The target is a DUF1844 domain-containing protein from a Candidatus Bathyarchaeota archaeon.

Target sequence: MSDPSGQPVELLQLDIEEILQFFISVTSTKSVLYLGANLTADQEPNKDLEKARISIDTTRMLVETLKPLISKEEAKQLNEVVSNLQLAYVKEAD

Starting nanobody, numbered sequentially along the chain: QVQLQESGGGLVQAGGSLRLSCAASGSNGIINLAGWYRQAPGKQREFVAISIGPVTEYAGSVKGRFTISRDNAKNTVYLQMNSLEPEDTAVYYCNVLAGIDIYWGQGTQVTVSA

This is the structural model for those sequences.
């Protein structure tokens, strides 16, 4: 409804690998926002550690699912993102 | 530590085109999300375009005229602006999520004369 361009099935035309990459991008972004970061300069922080934990765990599971389908270099980079999210969570939860 | 360098702004007549660039230095090559925002004098900063993985989204006022794209090998984000209107006059800012940190550029002025 919020997309007047008439492209409601655009995601369904992607292969599963691309859908997983999109979900990882979205959940890792939400993780950063729930840890207290701002995506835009005029946006209020949306810090919520309970949701940060959920989104980080979801990102990890999506990365584990995607890893067999991508290169070892890409997998290493995504593992680093997950590890850094987990470390950031611990720092904010203290 | 990522630093963003915006370029490509300037003065253009209505109907013209500009291509903005936003080069990220110091990143490891993963730009999870990239966006363009703009602020006209006396107005709030507004969303223009965003790239999240393979998906792009645009503000309604620029859809069909502007295109965001990325070159991950060069850690650079672009905004191709076609059919420019005087109402597009603003300072344009890029941001990126690289790794788990959000970075903002300094802005580049775009002026569209009637």
């Amino acid at each position: 409804m919020s997309d007047p361009s008439g492209q409601p099935v655009e995601l369904l035309q992607l292969d599963i690998e691309e859908i997983l990459q999109f979900f990882i991008s979205v959940t890792s972004t939400k993780s950063v926002l729930y840890l207290g970061a701002n995506l835009t300069a005029d946006q209020e922080p949306n810090k919520d550690l309970e949701k940060a934990r959920i989104s980080i765990d979801t990102t990890r599971m999506l990365v584990e699912t995607l890893k067999p389908l991508i290169s070892k270099e890409e997998a290493k980079q995504l593992n680093e993102v997950v590890s850094n999210l987990q470390l950031a969570y611990v720092k904010e939860a203290d | 530590q990522v630093q963003l360098q915006e370029s490509g702004g300037g003065l253009v007549q209505a109907g013209g085109s500009l291509r903005l660039s936003c080069a990220a230095s110091g990143s490891n090559g993963i730009i999870n999300l990239a966006g363009w925002y703009r602020q006209a004098p006396g107005k709030q900063r507004e969303f223009v375009a965003i790239s999240i993985g393979p998906v792009t989204e645009y503000a309604g006022s620029v859809k069909g005229r502007f295109t965001i794209s990325r070159d991950n090998a060069k850690n650079t984000v672009y905004l191709q602006m076609n059919s420019l209107e005087p109402e597009d006059t603003a300072v344009y800012y890029c941001n990126v999520l690289a790794g788990i940190d959000i970075y903002w550029g300094q802005g580049t002025q775009v002026t569209v004369s009637a």

Every structure and binding effect here was computed, and nothing was measured.

## Mutant 1: N32Y

We began with N32Y in CDR1, where the asparagine hydrogen-bonded to target S25, S28 and T29. Basically, N32Y pushed predicted binding downward. The mutant could not be placed reliably on the target, perhaps because tyrosine was too bulky to sit against that helix.

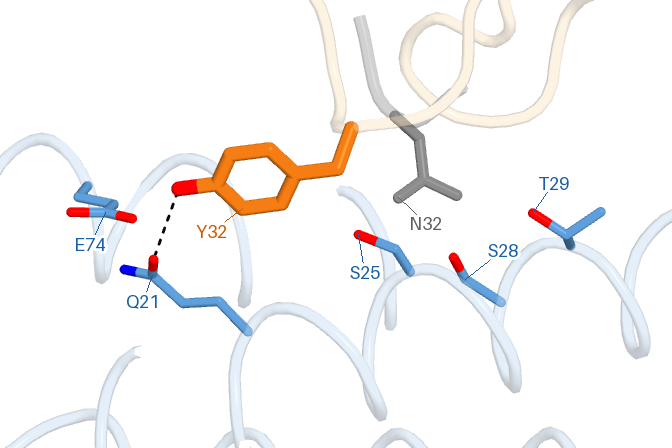
N32Y near target S25, S28 and T29, with the old side chain gray, the new one orange and target residues blue. Dashes in these pictures mark polar contacts in a single prediction; the description keeps to bonds found in a majority of the models.

## Mutant 2: E57D

E57D shortened a CDR2 glutamate that had no consistent contact. Set against the template, our best design so far, this variant was predicted to bind about equally well. The aspartate found no lasting partner either.

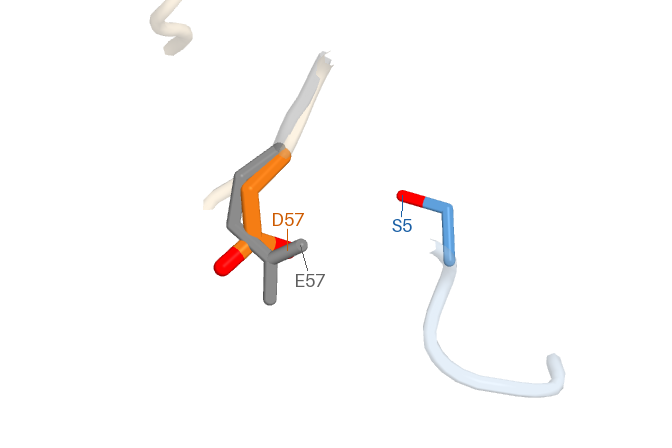
E57D, with target S5.

## Mutant 3: I100R

I100R replaced a CDR3 isoleucine resting against target N84 and L85. Per the model, it probably did not alter affinity. The nanobody docked differently, with arginine against target L87 and K91, so the tie said little about arginine in the original pocket.

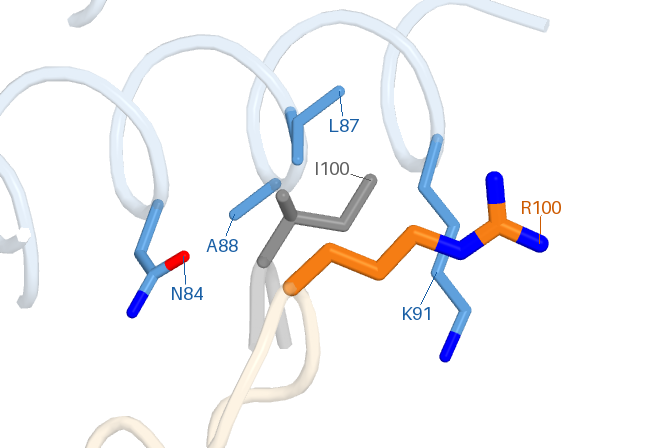
I100R near target N84, L87 and K91, with the old binder overlaid on the new pose.

## Mutant 4: G99N

G99N added a side chain where a CDR3 glycine only grazed target V81. Basically, it pushed predicted binding upward, and this mutant became the template. The asparagine hydrogen-bonded to target N84, likely putting a neighboring amide to use.

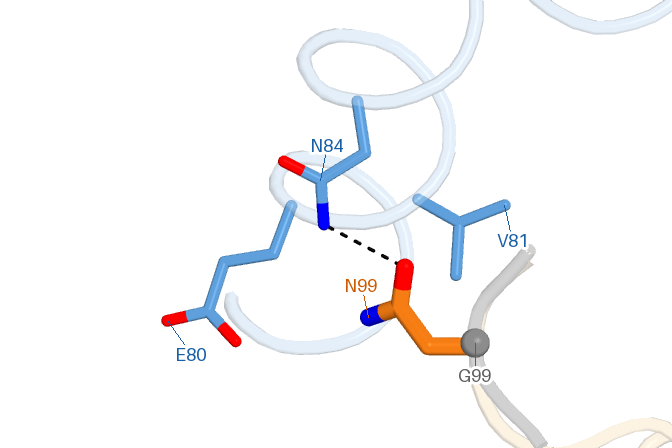
G99N, with target E80, V81 and N84.

## Mutant 5: L33M and V55I

Here, CDR1's L33 had lain against target T29 and L39, and CDR2's V55 against target F22. Compared with the template, the L33M and V55I variant was a weaker predicted binder. Methionine kept both partners, but isoleucine left F22, and binder N32 lost hydrogen bonds to target S25 and T29. Either mutation could have been responsible.

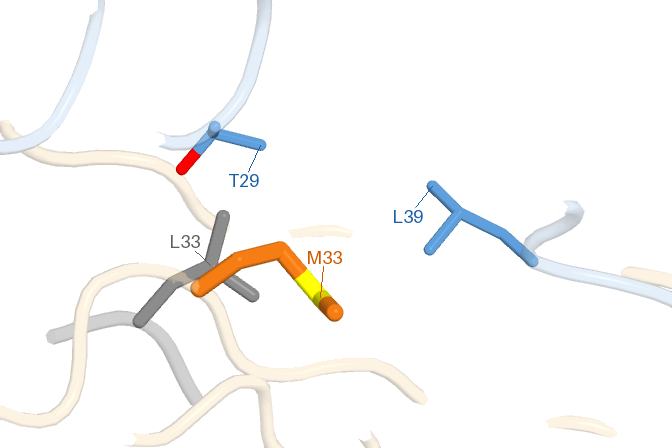
L33M, with target T29 and L39.

## Mutant 6: I52T and G53N

These mutations made CDR2 more polar, where I52 had covered target F22, S25 and V26, and G53 had brushed S25. Per the model, the pair probably lowered affinity. Threonine retained only F22, which asparagine merely skimmed. Binder Y37 gained a hydrogen bond to the target L39 backbone, while binder W104 left target T40. Reduced hydrophobic coverage may explain the decline.

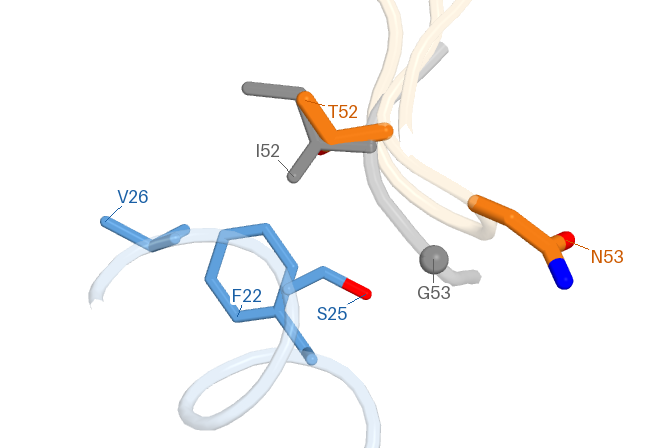
I52T and G53N, with target F22, S25 and V26.

## Mutant 7: L33W

L33W enlarged the leucine touching target T29 and L39. Basically, it left predicted binding where it was, and we kept the template. Tryptophan held both contacts and hydrogen-bonded to T29. However, binder N32 lost its own bond to T29, and binder I52 left target S25 and V26, so gains and losses may have cancelled.

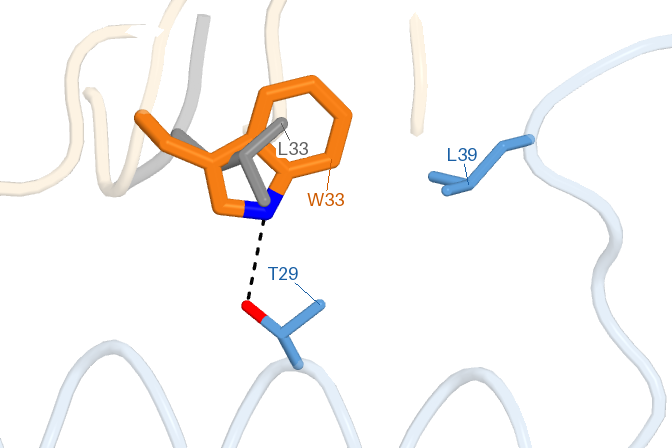
L33W, with target T29 and L39.

## Mutant 8: I30R

I30R put a charge in CDR1, where isoleucine leaned on target Q77. Set against the template, the variant was an equivalent binder in the prediction. Arginine touched target L78 and hydrogen-bonded to target Q21 and S25, but binder N32 lost bonds to the S25 backbone and T29. This looked like another even trade.

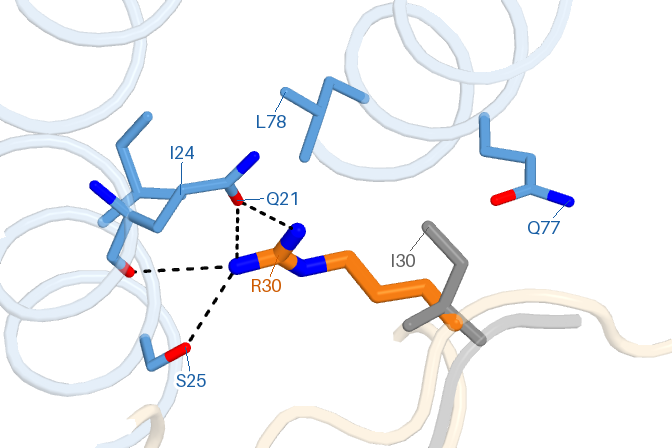
I30R, with target Q21, S25, Q77 and L78.

## Mutant 9: N32L and L33W

This pair replaced the asparagine bonded to target S25, S28 and T29, along with the leucine against target T29 and L39. Per the model, it probably boosted affinity by a large margin, giving us a new template.

Binder L32 lay against target S25 and V81 and hydrogen-bonded to S25 through its backbone, while binder W33 bonded to T29 and touched L39. Binder I52 lost target S25 and V26, and binder N95 lost its bond to L39. Since L33W alone had been neutral, the gain pointed to the leucine, alone or in partnership. Plausibly, it supplied hydrophobic contact while tryptophan took over bonding to T29.

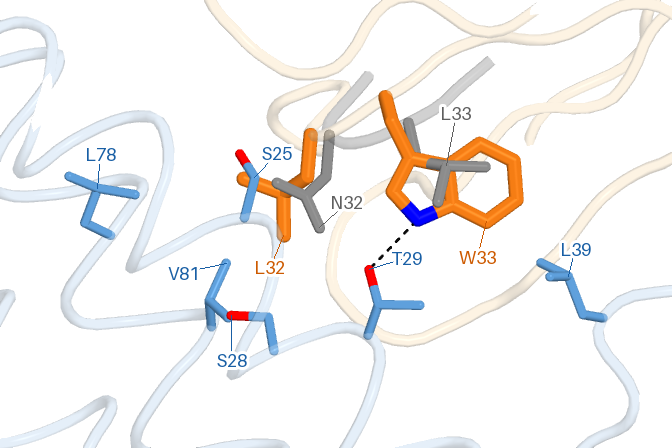
N32L and L33W, with target S25, T29, L39 and V81.

## Mutant 10: I30H and L97I

Binder I30 now contacted target Q77 and L78, and CDR3's L97 contacted target T29. Basically, I30H with L97I pushed predicted binding sharply downward. Histidine hydrogen-bonded to Q77 but gave up L78. The new isoleucine added target L39, yet binder W33 lost its bond to T29. Either loss might have mattered, and the two mutations could not be separated.

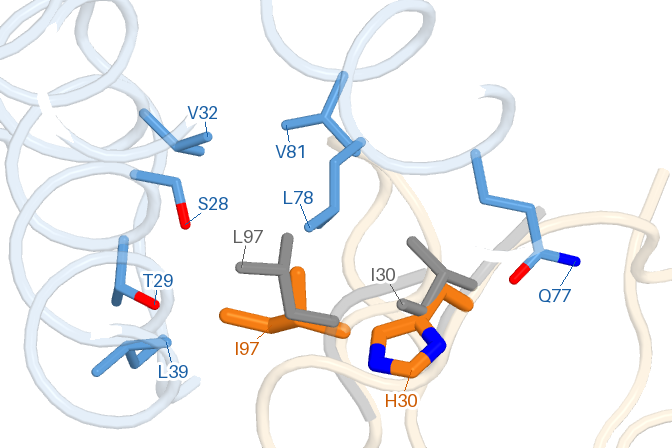
I30H and L97I, with target T29, L39, Q77 and L78.

## Mutant 11: I30Q

I30Q changed only the isoleucine against target Q77 and L78. Next to the template, this variant was a far weaker predicted binder. The pose shifted, leaving glutamine just brushing target E80, while binder L32 left target S25 and binder P54 left target F22. Reaching L78, as both isoleucine and the earlier arginine did, may have helped seat the loop.

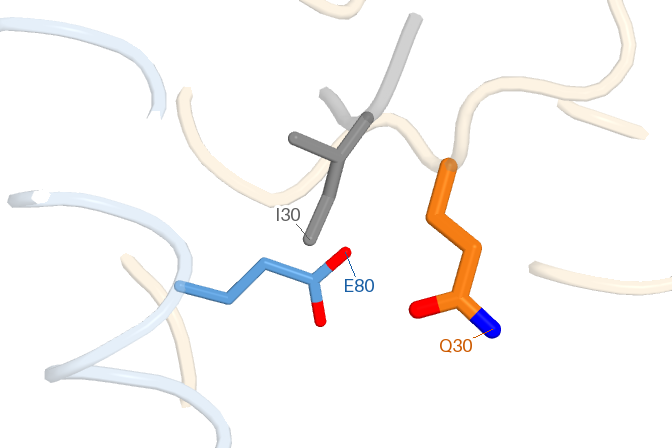
I30Q near target E80, with the old binder overlaid on the new pose.

## Mutant 12: N99H and I102T

In CDR3, N99 had touched target V81 and bonded to N84, while I102 met target L39. Per the model, N99H with I102T probably lowered affinity greatly. No dependable binding arrangement emerged, so there were no new contacts to interpret. Disturbing a polar and a hydrophobic contact together may have been too much.

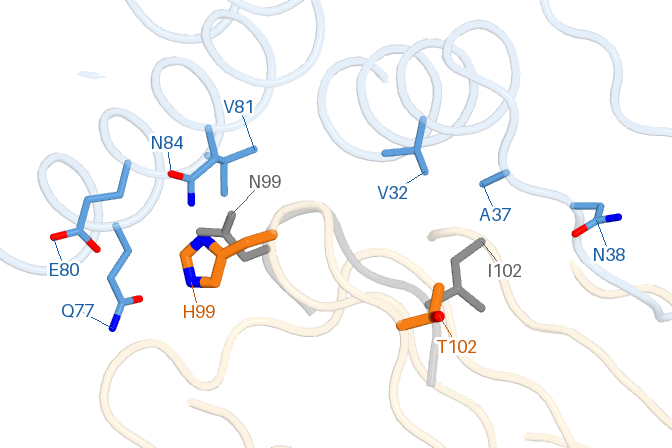
N99H and I102T, with target V32, N38, V81 and N84.

## Mutant 13: I30H and I102W

These mutations put rings in place of the isoleucines touching target Q77 and L78, and target L39, respectively. Basically, they drove predicted binding far downward. In a different pose, histidine scarcely reached target E80, and tryptophan lay against target V32, L35 and A37. The rings may have fitted the original arrangement poorly, though neither was tested alone.

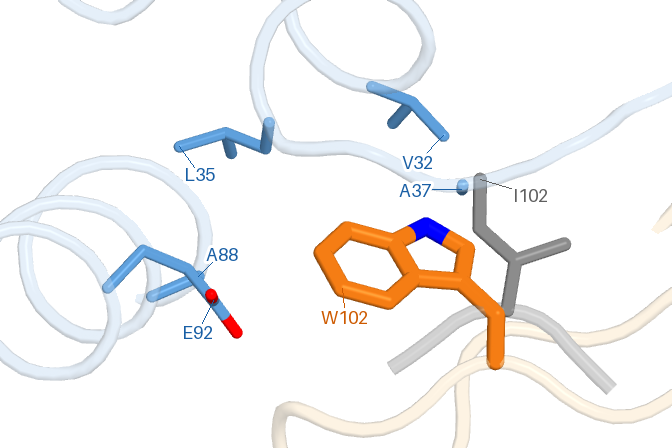
I102W near target V32, L35 and A37, with the old binder overlaid on the new pose.

## Mutant 14: T56K and E57T

In CDR2, T56 had no regular partner, and E57 only skimmed target M1, S2 and Q7. Set against the template, the T56K and E57T variant was predicted to bind more weakly. Lysine stayed unengaged, while the new threonine touched target F22 and hydrogen-bonded to S25 in a different pose. Those contacts did not explain the decline.

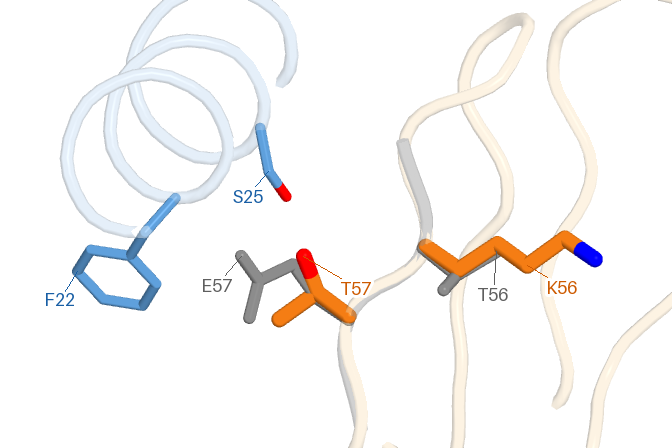
T56K and E57T near target F22 and S25, with the old binder overlaid on the new pose.

## Mutant 15: N99T and I100L

Binder N99 had engaged target V81 and N84, and binder I100 target N84 and L85. Per the model, N99T with I100L probably cut affinity steeply. The placement of the nanobody became uncertain. Threonine may have been too short to bond to N84, but the leucine's different branching could also have contributed.

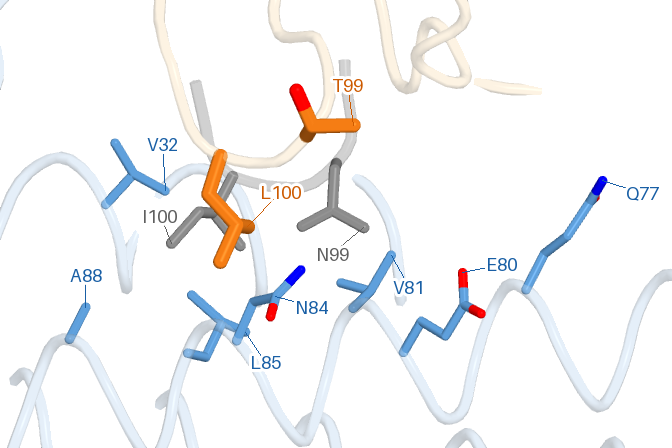
N99T and I100L, with target V81, N84 and L85.

## Mutant 16: I52M and G53A

In the template, I52 touched only target F22, and G53 grazed target S25. Basically, I52M with G53A pushed predicted binding upward, and both were carried forward. Methionine reached F22 and S25, while alanine had no persistent contact. Binder L32 lost its packing against S25, and binder P54 left F22. The flexible methionine may have fitted better, or alanine may have steadied the loop.

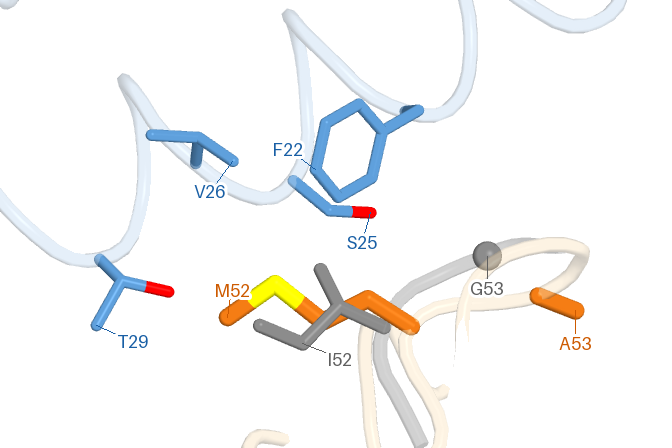
I52M and G53A, with target F22, S25, V26 and T29.

## Mutant 17: P54E

P54E replaced a CDR2 proline that now sat against target L14 and E18. Compared with the template, the variant was predicted to be an equivalent binder and was not retained. Glutamate kept both contacts but brought its negative charge close to E18. Binder M52 gained target V26, and binder A53 gained target Q21 and F22, possibly offsetting that repulsion.

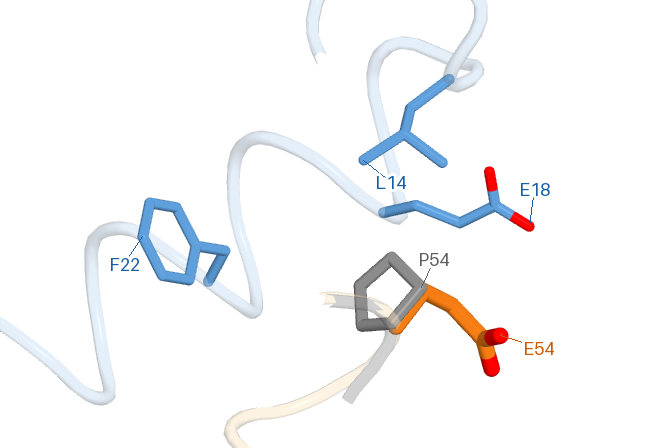
P54E, with target L14, E18 and F22.

## What this target wants

The best design was mutant 16, carrying N32L, L33W, I52M, G53A and G99N. It was predicted to bind far better than the starting nanobody, with a confidently modelled interface.

Final sequence: QVQLQESGGGLVQAGGSLRLSCAASGSNGIILWAGWYRQAPGKQREFVAISMAPVTEYAGSVKGRFTISRDNAKNTVYLQMNSLEPEDTAVYYCNVLANIDIYWGQGTQVTVSA

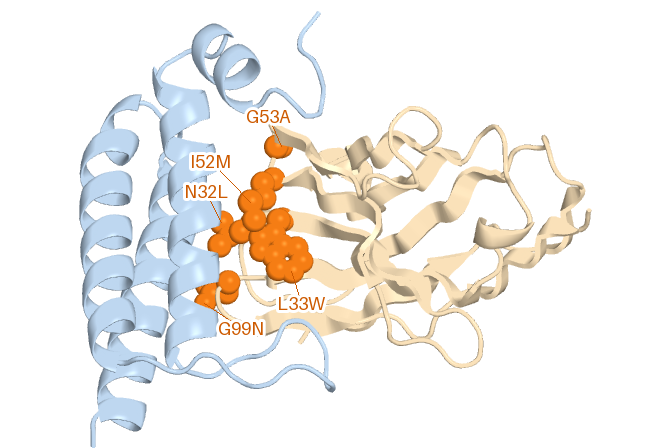
The final complex, with the target pale blue, the binder pale orange and the mutated side chains as orange spheres.

The predictions favored a largely hydrophobic binder surface with a few well-placed hydrogen bonds. In CDR1, that meant isoleucine at 30 against target Q77 and L78, leucine at 32 against target V81, and tryptophan at 33 bonding to target T29 and touching L39. In CDR2, they favored methionine at 52 paired with alanine at 53, with M52 and V55 covering target F22.

In CDR3, they favored asparagine at 99 bonding to target N84, flanked by aliphatic L97, I100 and I102 against target T29, L85 and L39, respectively. Framework Y37 and W104, which were never mutated, completed the contact with the target's L39–T40 loop.

The predictions argued against tyrosine at binder position 32 and glutamine at 30. With less certainty, because the mutations came in pairs, they also disfavored histidine at 30, polar residues at 52 and 53, and replacing N99 or I102. Extra hydrogen bonds brought no predicted gain when they merely displaced existing ones.